# Shaping a minibinder against a YbgC/FadM thioesterase

The surface covered by this binder consisted of an exposed strand edge, a neighbouring helix and the loops around them. It belonged to a YbgC/FadM family acyl-CoA thioesterase from Hyphomicrobiales. All structures and binding effects described here were computed, and none was measured.

Target sequence: MSVRVYYEDTDLAGIVYHANYLKFMERARTETLRAYGITQTEQAKDDVYLSVVAMDIAFKAPARIDDLLTVEAVPVSTTGVRGTIAQRVLLGERELCTAMVTVVCMNAKGRPVRMPQVVRDLFASTEG

Starting binder, 63 residues: MEFRFVVELRFGPHFPLRLRFNEEEGERFREQLEREGGFESLFSPVFSSLPLESVSVSPRRSR

In silico complex, binder last:
């Protein structure tokens, strides 16, 4: 997924706020699911919501105004309850930011539910 | 060592967020943090429905 940096993403010096990387990463996760045929509105019909429950982010170099970023979201493993998604923000081949994101399927009450087979299949398709 | 310090944030009862910075990114973060008035100001737009419960900074050079 490509993201162009605009001034709305940056401080006055044109440097992206670190918190805004989380927004870019959320969009990338959403688009990864969509590409596999999984949308939030479809999953919500079965009272299933994929929620982030932990995030560990490493900031390595700044993104700047007008940069065209590539934001990756790669499902890497699952326990059947928890999933791990590896994410990167790239400028060309340069890795600006990395993250390990832990997700859980929950119902609308915020209680963990079994990960649907389509979601487990997504994690399996990128693991090997 | 590539990472100089770690900031650990908790949003709501169950969302740990760990931020790892090298020296240069850490300095940029500090400047942004000072300019914007703190962690809540920087992160509330990202987590508007989740209150910031705690902040911990693990600088290895505290004395």
């Amino acid at each position: 997924m490509s993201v162009r940096v605009y001034y709305e993403d940056t401080d006055l010096a044109g440097i992206v706020y670190h918190a805004n990387y989380l927004k870019f990463m959320e969009r990338a996760r959403t688009e990864t699911l969509r590409a596999y045929g999984i949308t939030q509105t479809e999953q919500a019909k079965d009272d299933v919501y994929l929620s982030v429950v932990a995030m560990d982010i490493a900031f390595k170099a700044p993104a700047r105004i007008d940069d065209l970023l590539t934001v990756e979201a790669v499902p890497v493993s699952t326990t059947g309850v928890r999933g791990t998604i590896a994410q990167r923000v790239l400028l060309g081949e340069r890795e600006l930011c990395t993250a390990m994101v832990t997700v859980v399927c929950m119902n609308a009450k915020g209680r963990p539910v079994r990960m649907p087979q389509v979601v487990r299949d997504l994690f399996a398709s990128t693991e090997g | 060592m590539e990472f100089r310090f770690v900031v650990e944030l908790r949003f709501g009862p169950h969302f740990p967020l760990r931020l790892r910075f090298n020296e240069e990114e850490g300095e940029r973060f500090r400047e942004q943090l000072e300019r914007e008035g703190g962690f809540e100001s920087l992160f509330s737009p990202v987590f508007s429905s989740l209150p910031l419960e705690s902040v911990s900074v693990s600088p290895r050079r505290s004395r």

The binder laid its second strand alongside target residues 52 to 59, while its two helices covered the region around target His18 and Leu22. Each variant was made from the current lead, initially the starting binder, and compared with it. All edits were in the binder, and target residues are marked as such.

## The first helix and the paired strand

In silico, the Phe29Gln+Arg35Asn variant's affinity declined steeply. Phe29 had rested against target His18, and Arg35 had formed a salt bridge with target Asp11. The edits removed both the ring and the charge, but no reliable bound arrangement emerged to show which mattered.

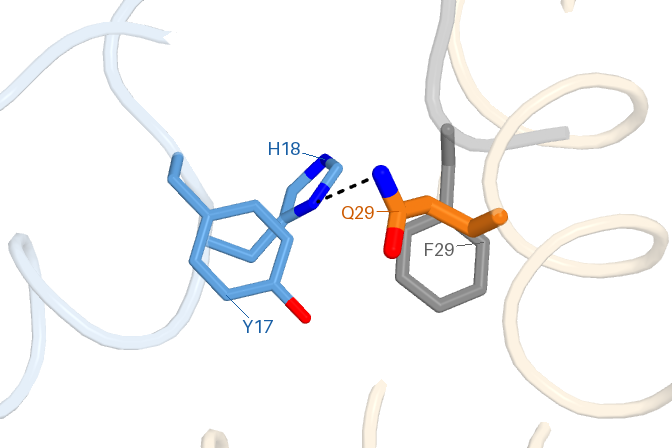
Phe29Gln near target Tyr17 and His18, with the old side chain gray, the new one orange and target residues blue. In every panel, a dashed line is a polar contact in that particular model; the text counts only contacts that most of the models share.

The binder carrying Leu17Phe+Leu19Phe+Arg28Met+Phe29Tyr was predicted to underperform the current lead badly. The leucines had covered target Leu22, Met55, Ile57 and Phe59, while Arg28 met target Pro62 and Phe29 met target His18. Larger side chains may have crowded this patch, though the complex was too uncertain to tell.

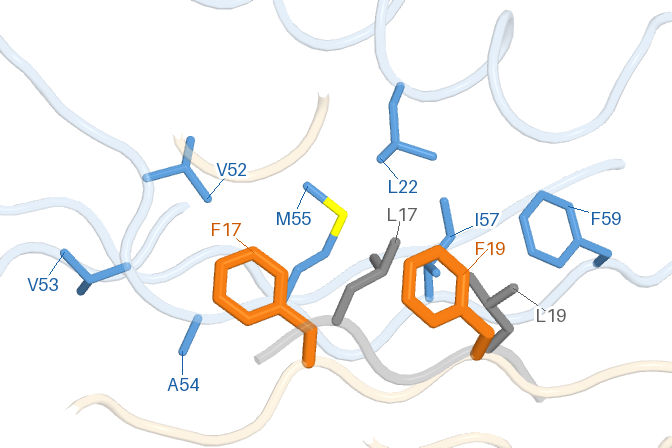
Leu17Phe and Leu19Phe with target Leu22, Met55, Ile57 and Phe59.

Modelled binding under Pro16Leu was improved, making this the current lead. Proline had touched target Ala54 and hydrogen-bonded through its backbone to target Met55. Leucine kept that bond and added one to target Val53. Unlike proline, it has a backbone NH to donate, which probably extended the strand pairing.

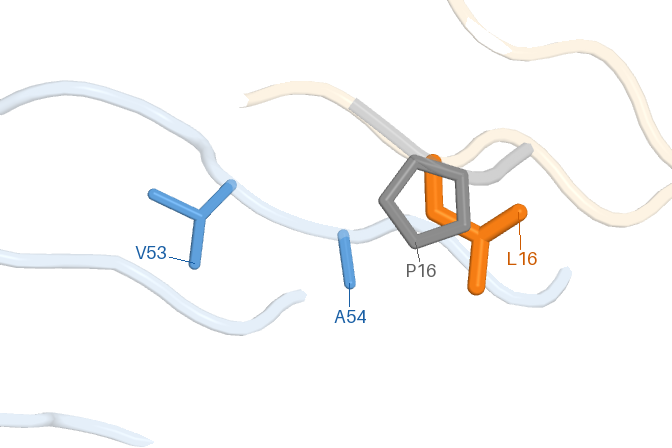
Pro16Leu beside target Val53 and Ala54.

The Glu40Gln variant brought no predicted gain or loss and was set aside. Neither side chain made lasting contact with the target from this second-helix position, and binder Phe3 slipped off target Ala58 at no evident cost.

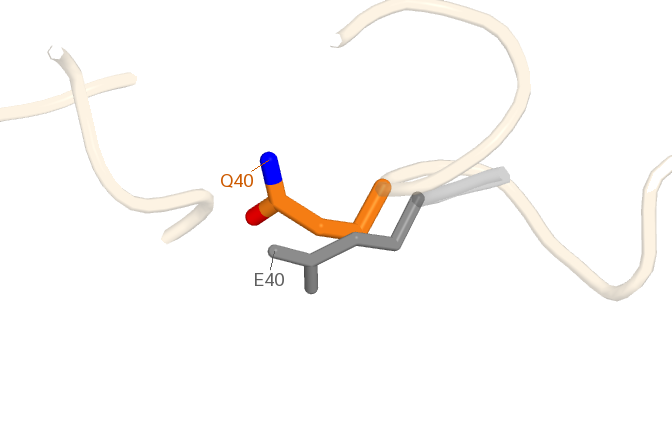
Glu40Gln, with no target residue near enough to draw.

Per the model, binding after His14Asn+Gly26Phe moved upward, and both edits were kept. His14 had leaned on target Met106, whereas asparagine only grazed it and target Val52 and Val53. Position 26 stayed clear of the target. Replacing glycine may have steadied the first helix, but the contacts did not explain the gain.

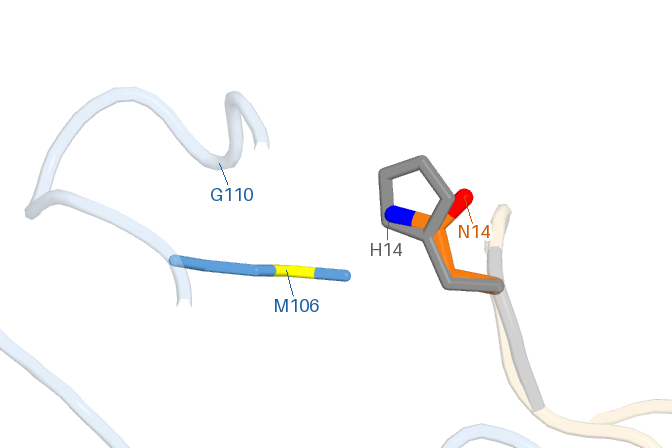
His14Asn near target Met106 and Gly110.

## Around target Leu22 and His18

Computed affinity for Leu17Tyr+Phe29Trp fell far below the current lead's. Tyr17 still reached target Leu22 and Met55 but exchanged target Ile57 for Val52, and Trp29 remained against target His18. Binder Phe15 lost target Ala54 and Met55, suggesting that added bulk disturbed the neighbouring packing.

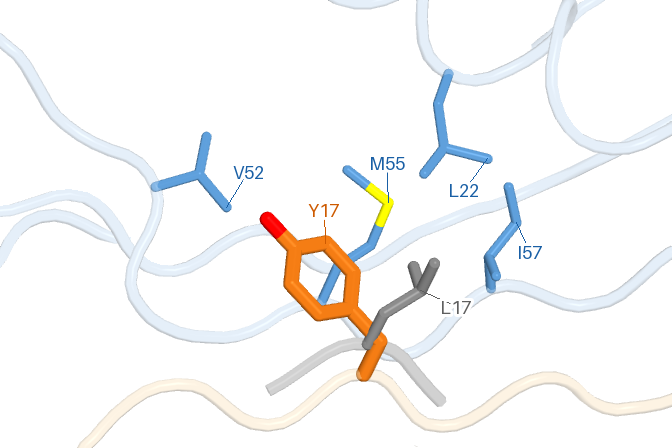
Leu17Tyr among target Leu22, Val52, Met55 and Ile57.

With Leu17Gln+Phe29Leu, the binder was again expected to underperform by a wide margin. Gln17 only brushed target Met55, and Leu29 scarcely reached target His18. A polar amide is a poor match for a greasy patch, and leucine lacks a broad ring face, so either edit could have been responsible.

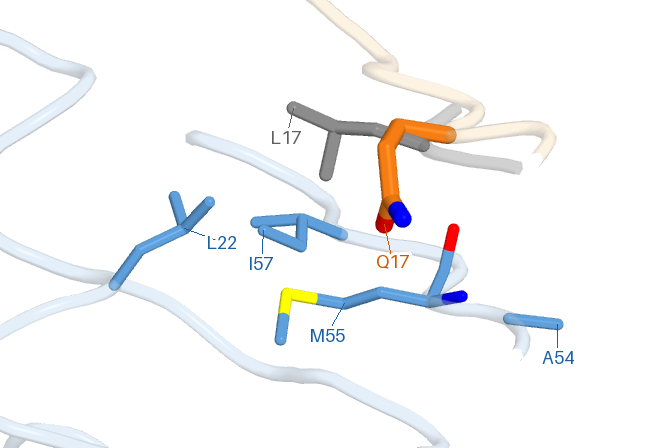
Leu17Gln with target Leu22, Ala54, Met55 and Ile57.

Predicted binding under Glu2Lys was preserved, and the current lead stayed unchanged. Neither residue engaged the target steadily from the N-terminal loop, which probably explained why reversing the charge mattered so little.

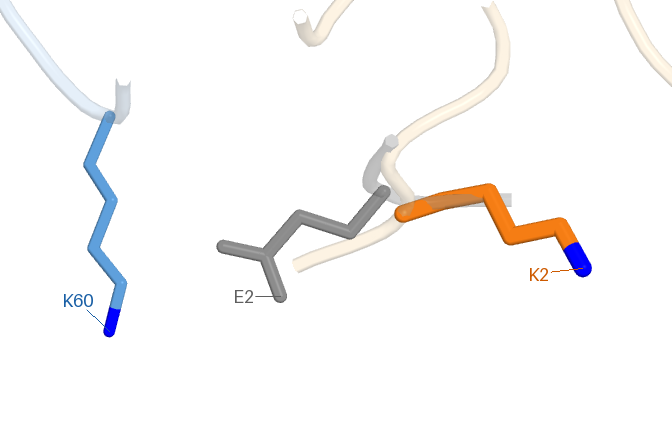
Glu2Lys near target Lys60.

The Glu2Asn+Leu17Ala+Glu25Lys variant was dropped, with far weaker predicted binding. Glu2 had been free, but Glu25 had hydrogen-bonded to target His18 and lain along target residues 59 to 62. Lysine cannot accept such a bond, and alanine removed most of the hydrophobic side chain at 17. No dependable complex was obtained to test either explanation.

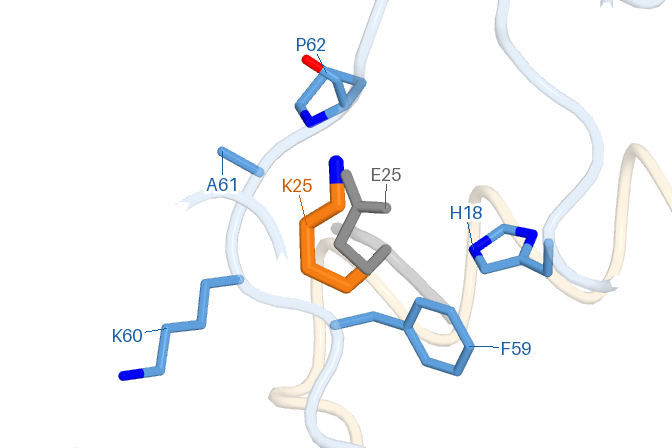
Glu25Lys beside target His18, Phe59, Lys60, Ala61 and Pro62.

In the model, Phe15Leu+Leu17Val moved binding upward and became the current lead. Leu15 retained target Val52 and Val53 but released Ala54 and Met55, while Val17 kept only target Met55. Binder Arg28 gained target Ile15. Since the edited residues touched less, the benefit may have come from an easier fit or from valine's preference for strands.

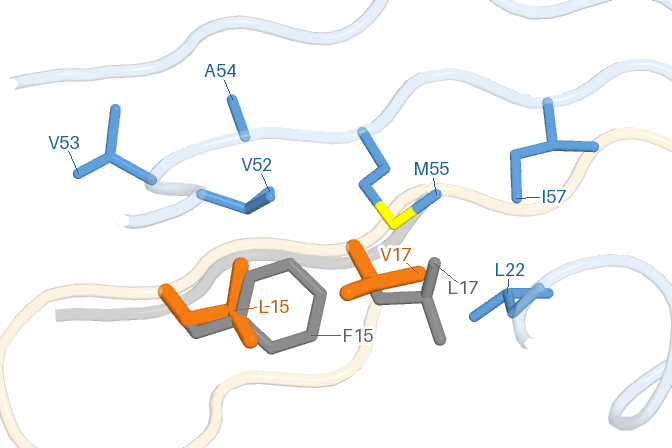
Phe15Leu and Leu17Val facing target Leu22 and the strand from Val52 to Ile57.

## The second helix and the rim

In silico, the Phe43Ile variant's affinity declined. Both residues contacted target Ala19, but binder Phe47 now reached target Met55 and Val17 lost it. The ring may have supported the surrounding packing better than a smaller, branched side chain.

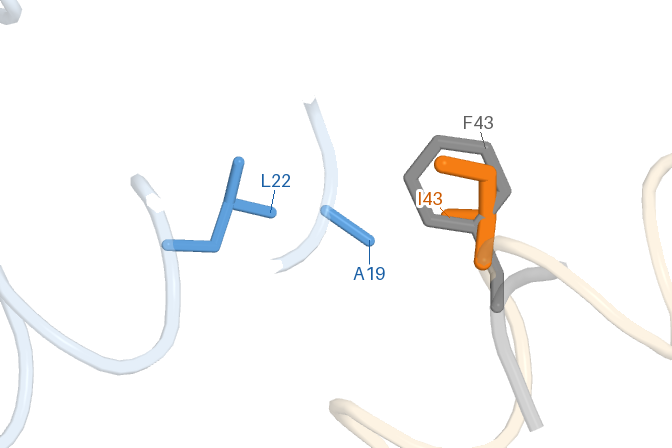
Phe43Ile near target Ala19 and Leu22.

The binder carrying Phe3Leu+Leu15Asn fell well short of the current lead in predicted binding. Leu3 kept target Ala58 but lost target Lys60, as did binder Met1. Asn15 traded nonpolar contact with target Val52 and Val53 for a hydrogen bond to that Val52's backbone, plausibly a poor exchange, although neither edit was tested alone.

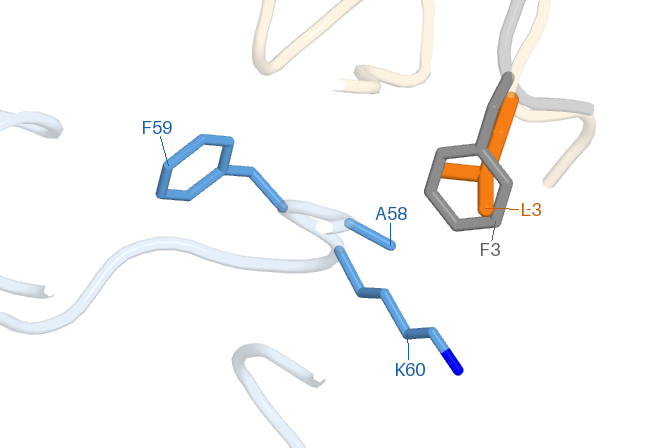
Phe3Leu beside target Ala58, Phe59 and Lys60.

Computed binding under Asn22Pro+Arg28His+Leu42Val was preserved, and the edits were not adopted. Pro22 gave up a hydrogen bond to the target Lys60 backbone, and Val42 left target Tyr17. His28 kept target Ile15, lost target Pro62 and removed a positive charge near target Arg64. Binder Gln32 gained a bond to the target Ile15 backbone, so gains and losses may have cancelled.

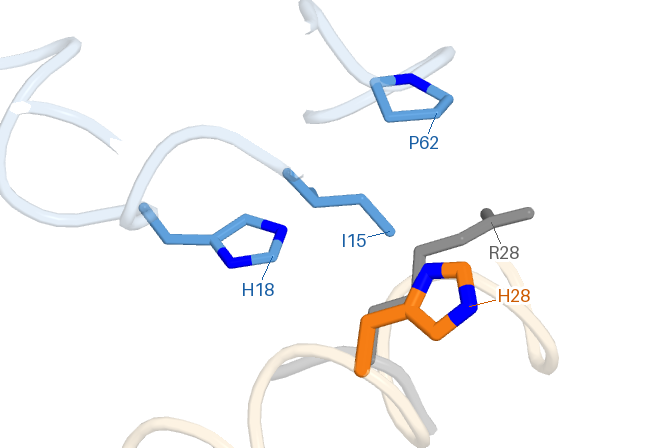
Arg28His with target Ile15, His18 and Pro62.

The Leu15Met+Arg18Lys+Leu42Ile variant was discarded, being predicted to bind worse. Met15 only skimmed target Val52 and Val53, and Ile42 withdrew from target Tyr17. Lys18 maintained the backbone pairing but lost the salt bridge to target Asp56, which arginine's broad charged group may have reached more readily. Any of these losses could have contributed.

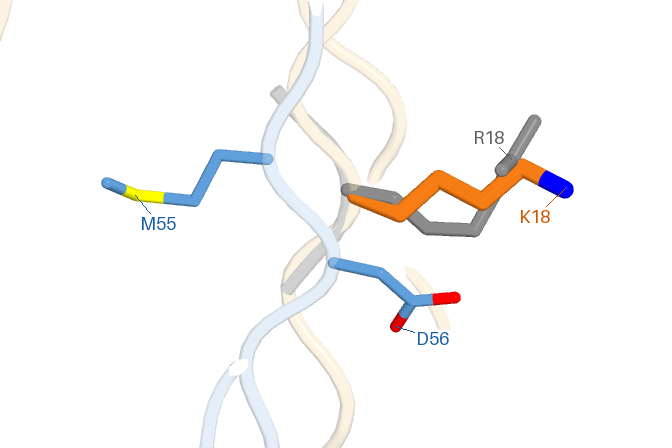
Arg18Lys beside target Met55 and Asp56.

Per the model, Arg28His alone moved binding neither up nor down, leaving the current lead in place. Histidine again held target Ile15 and released target Pro62. Any relief of repulsion from target Arg64 apparently brought no net benefit.

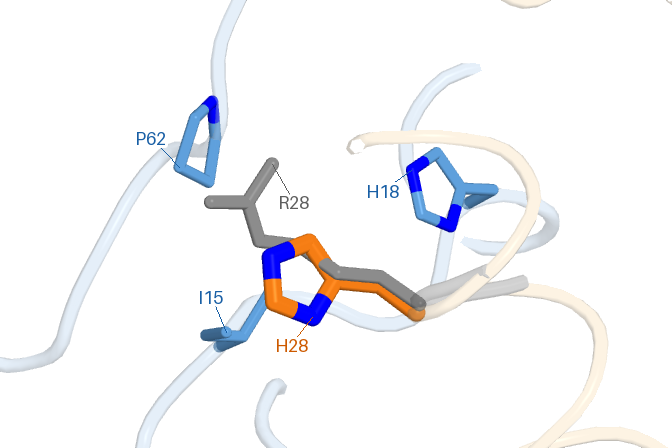
Arg28His near target Ile15, His18 and Pro62.

Predicted affinity for Leu9Met+Asn22Pro+Arg28His+Glu31Arg improved, and all four edits were carried forward. Pro22 and His28 behaved as before, while positions 9 and 31 had no persistent target contacts before or after. Binder Val17 lost target Met55. The contacts offered no explanation, and Arg28His alone had been neutral, so an effect within the binder was possible.

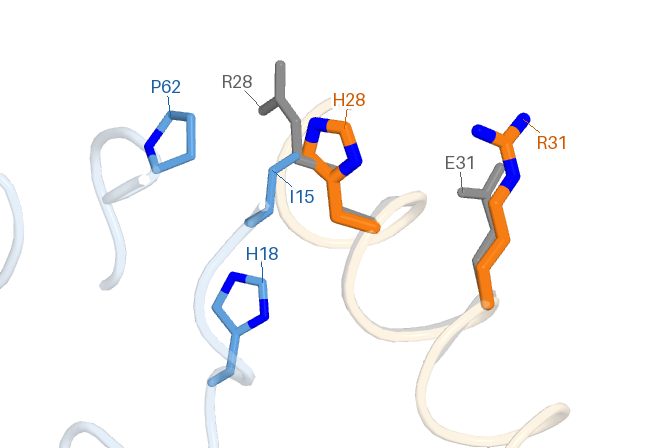
Arg28His and Glu31Arg with target Ile15, His18 and Pro62.

## Around target Phe59 and along the first helix

The binder carrying Phe3Val+Leu16Lys+Leu19Phe+Glu36Leu was modelled to underperform the current lead. Val3 lost target Ala58 and Lys60, and Leu36 still touched target Tyr17 but could not hydrogen-bond to it. Lys16 retained the strand pairing, while Phe19 added target His18 and Leu22 to Ile57 and Phe59. Broader contact at one position did not ensure a gain overall.

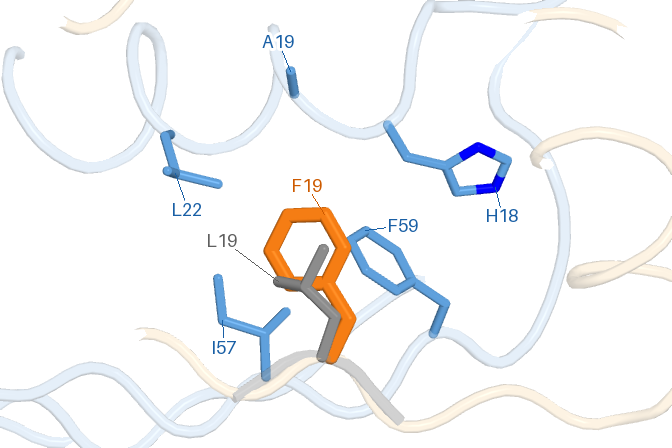
Leu19Phe among target His18, Ala19, Leu22, Ile57 and Phe59.

Predicted binding under Phe29Ile was severely impaired. Isoleucine still touched target His18, so simple contact was apparently insufficient. This edit isolated position 29, and variants containing glutamine, tyrosine, tryptophan or leucine there had also fared very poorly. The site seemed to need phenylalanine's particular size and flat, nonpolar shape.

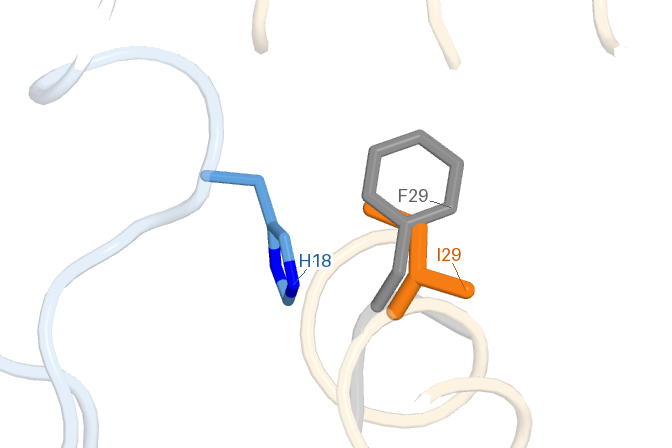
Phe29Ile against target His18.

The Arg30Met+Leu33Val+Ser48Gly variant was a keeper, with stronger predicted binding. None of these positions, two in the first helix and one in a loop, held the target before or after, and binder Gln32 lost a bond to the target Val16 backbone. The gain was unexplained by contacts and may have reflected the binder's own fold.

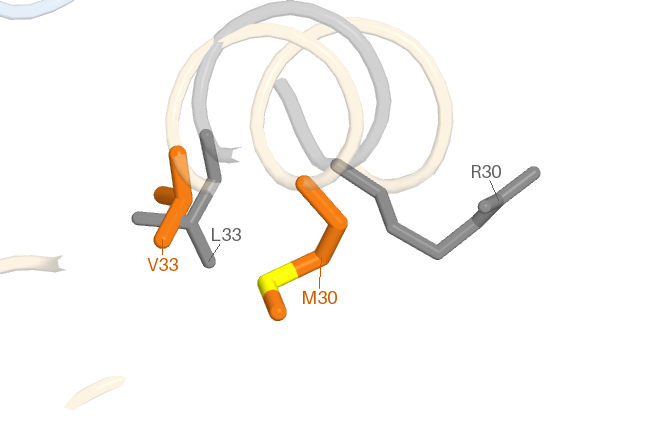
Arg30Met and Leu33Val, with no target residue near enough to draw.

## The whole interface

That variant was the best overall, with a confidently modelled interface and far stronger predicted binding than the start. It carried Leu9Met+His14Asn+Phe15Leu+Pro16Leu+Leu17Val+Asn22Pro+Gly26Phe+Arg28His+Arg30Met+Glu31Arg+Leu33Val+Ser48Gly.

Final binder: MEFRFVVEMRFGPNLLVRLRFPEEEFEHFMRQVEREGGFESLFSPVFGSLPLESVSVSPRRSR

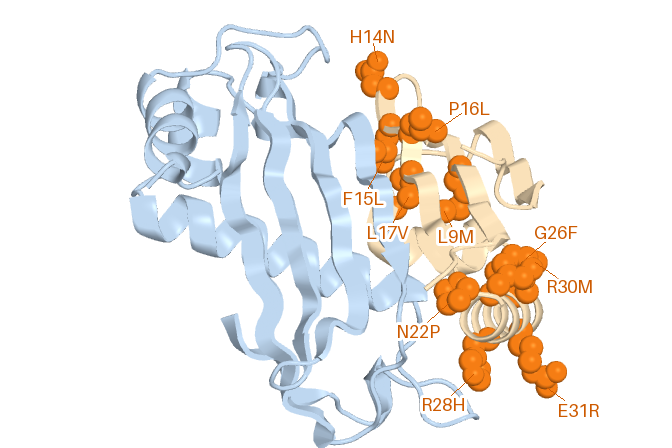
The final complex, with the target pale blue, the binder pale orange and side chains that differ from the start as orange spheres.

The predictions favored a binder strand whose residues 16, 18 and 20 paired with the backbone of target Val53, Met55, Ile57 and Phe59, with a free NH at 16. They favored modest hydrophobic side chains at 15, 17 and 19, with Leu15 covering target Val52 and Val53. Arg18 and Arg20 complemented target Asp56, and Phe3 covered target Ala58 and Lys60.

Around target His18, the clearest preference was for Phe29, accompanied by Phe21 and hydrogen bonds from Glu25 and Gln32. Glu36 bonded to target Tyr17. Hydrophobic Leu42, Phe43, Val46 and Phe47 covered target Ala19 and Leu22, with phenylalanine preferred to isoleucine at 43.

The predictions argued most directly against proline at 16 and isoleucine at 29 or 43. On weaker evidence from combined edits, they also disfavored other replacements of Phe29, aromatic, polar or very small residues at 17, a polar residue at 15, and giving up the charged or hydrogen-bonding side chains at 18, 25 and 36.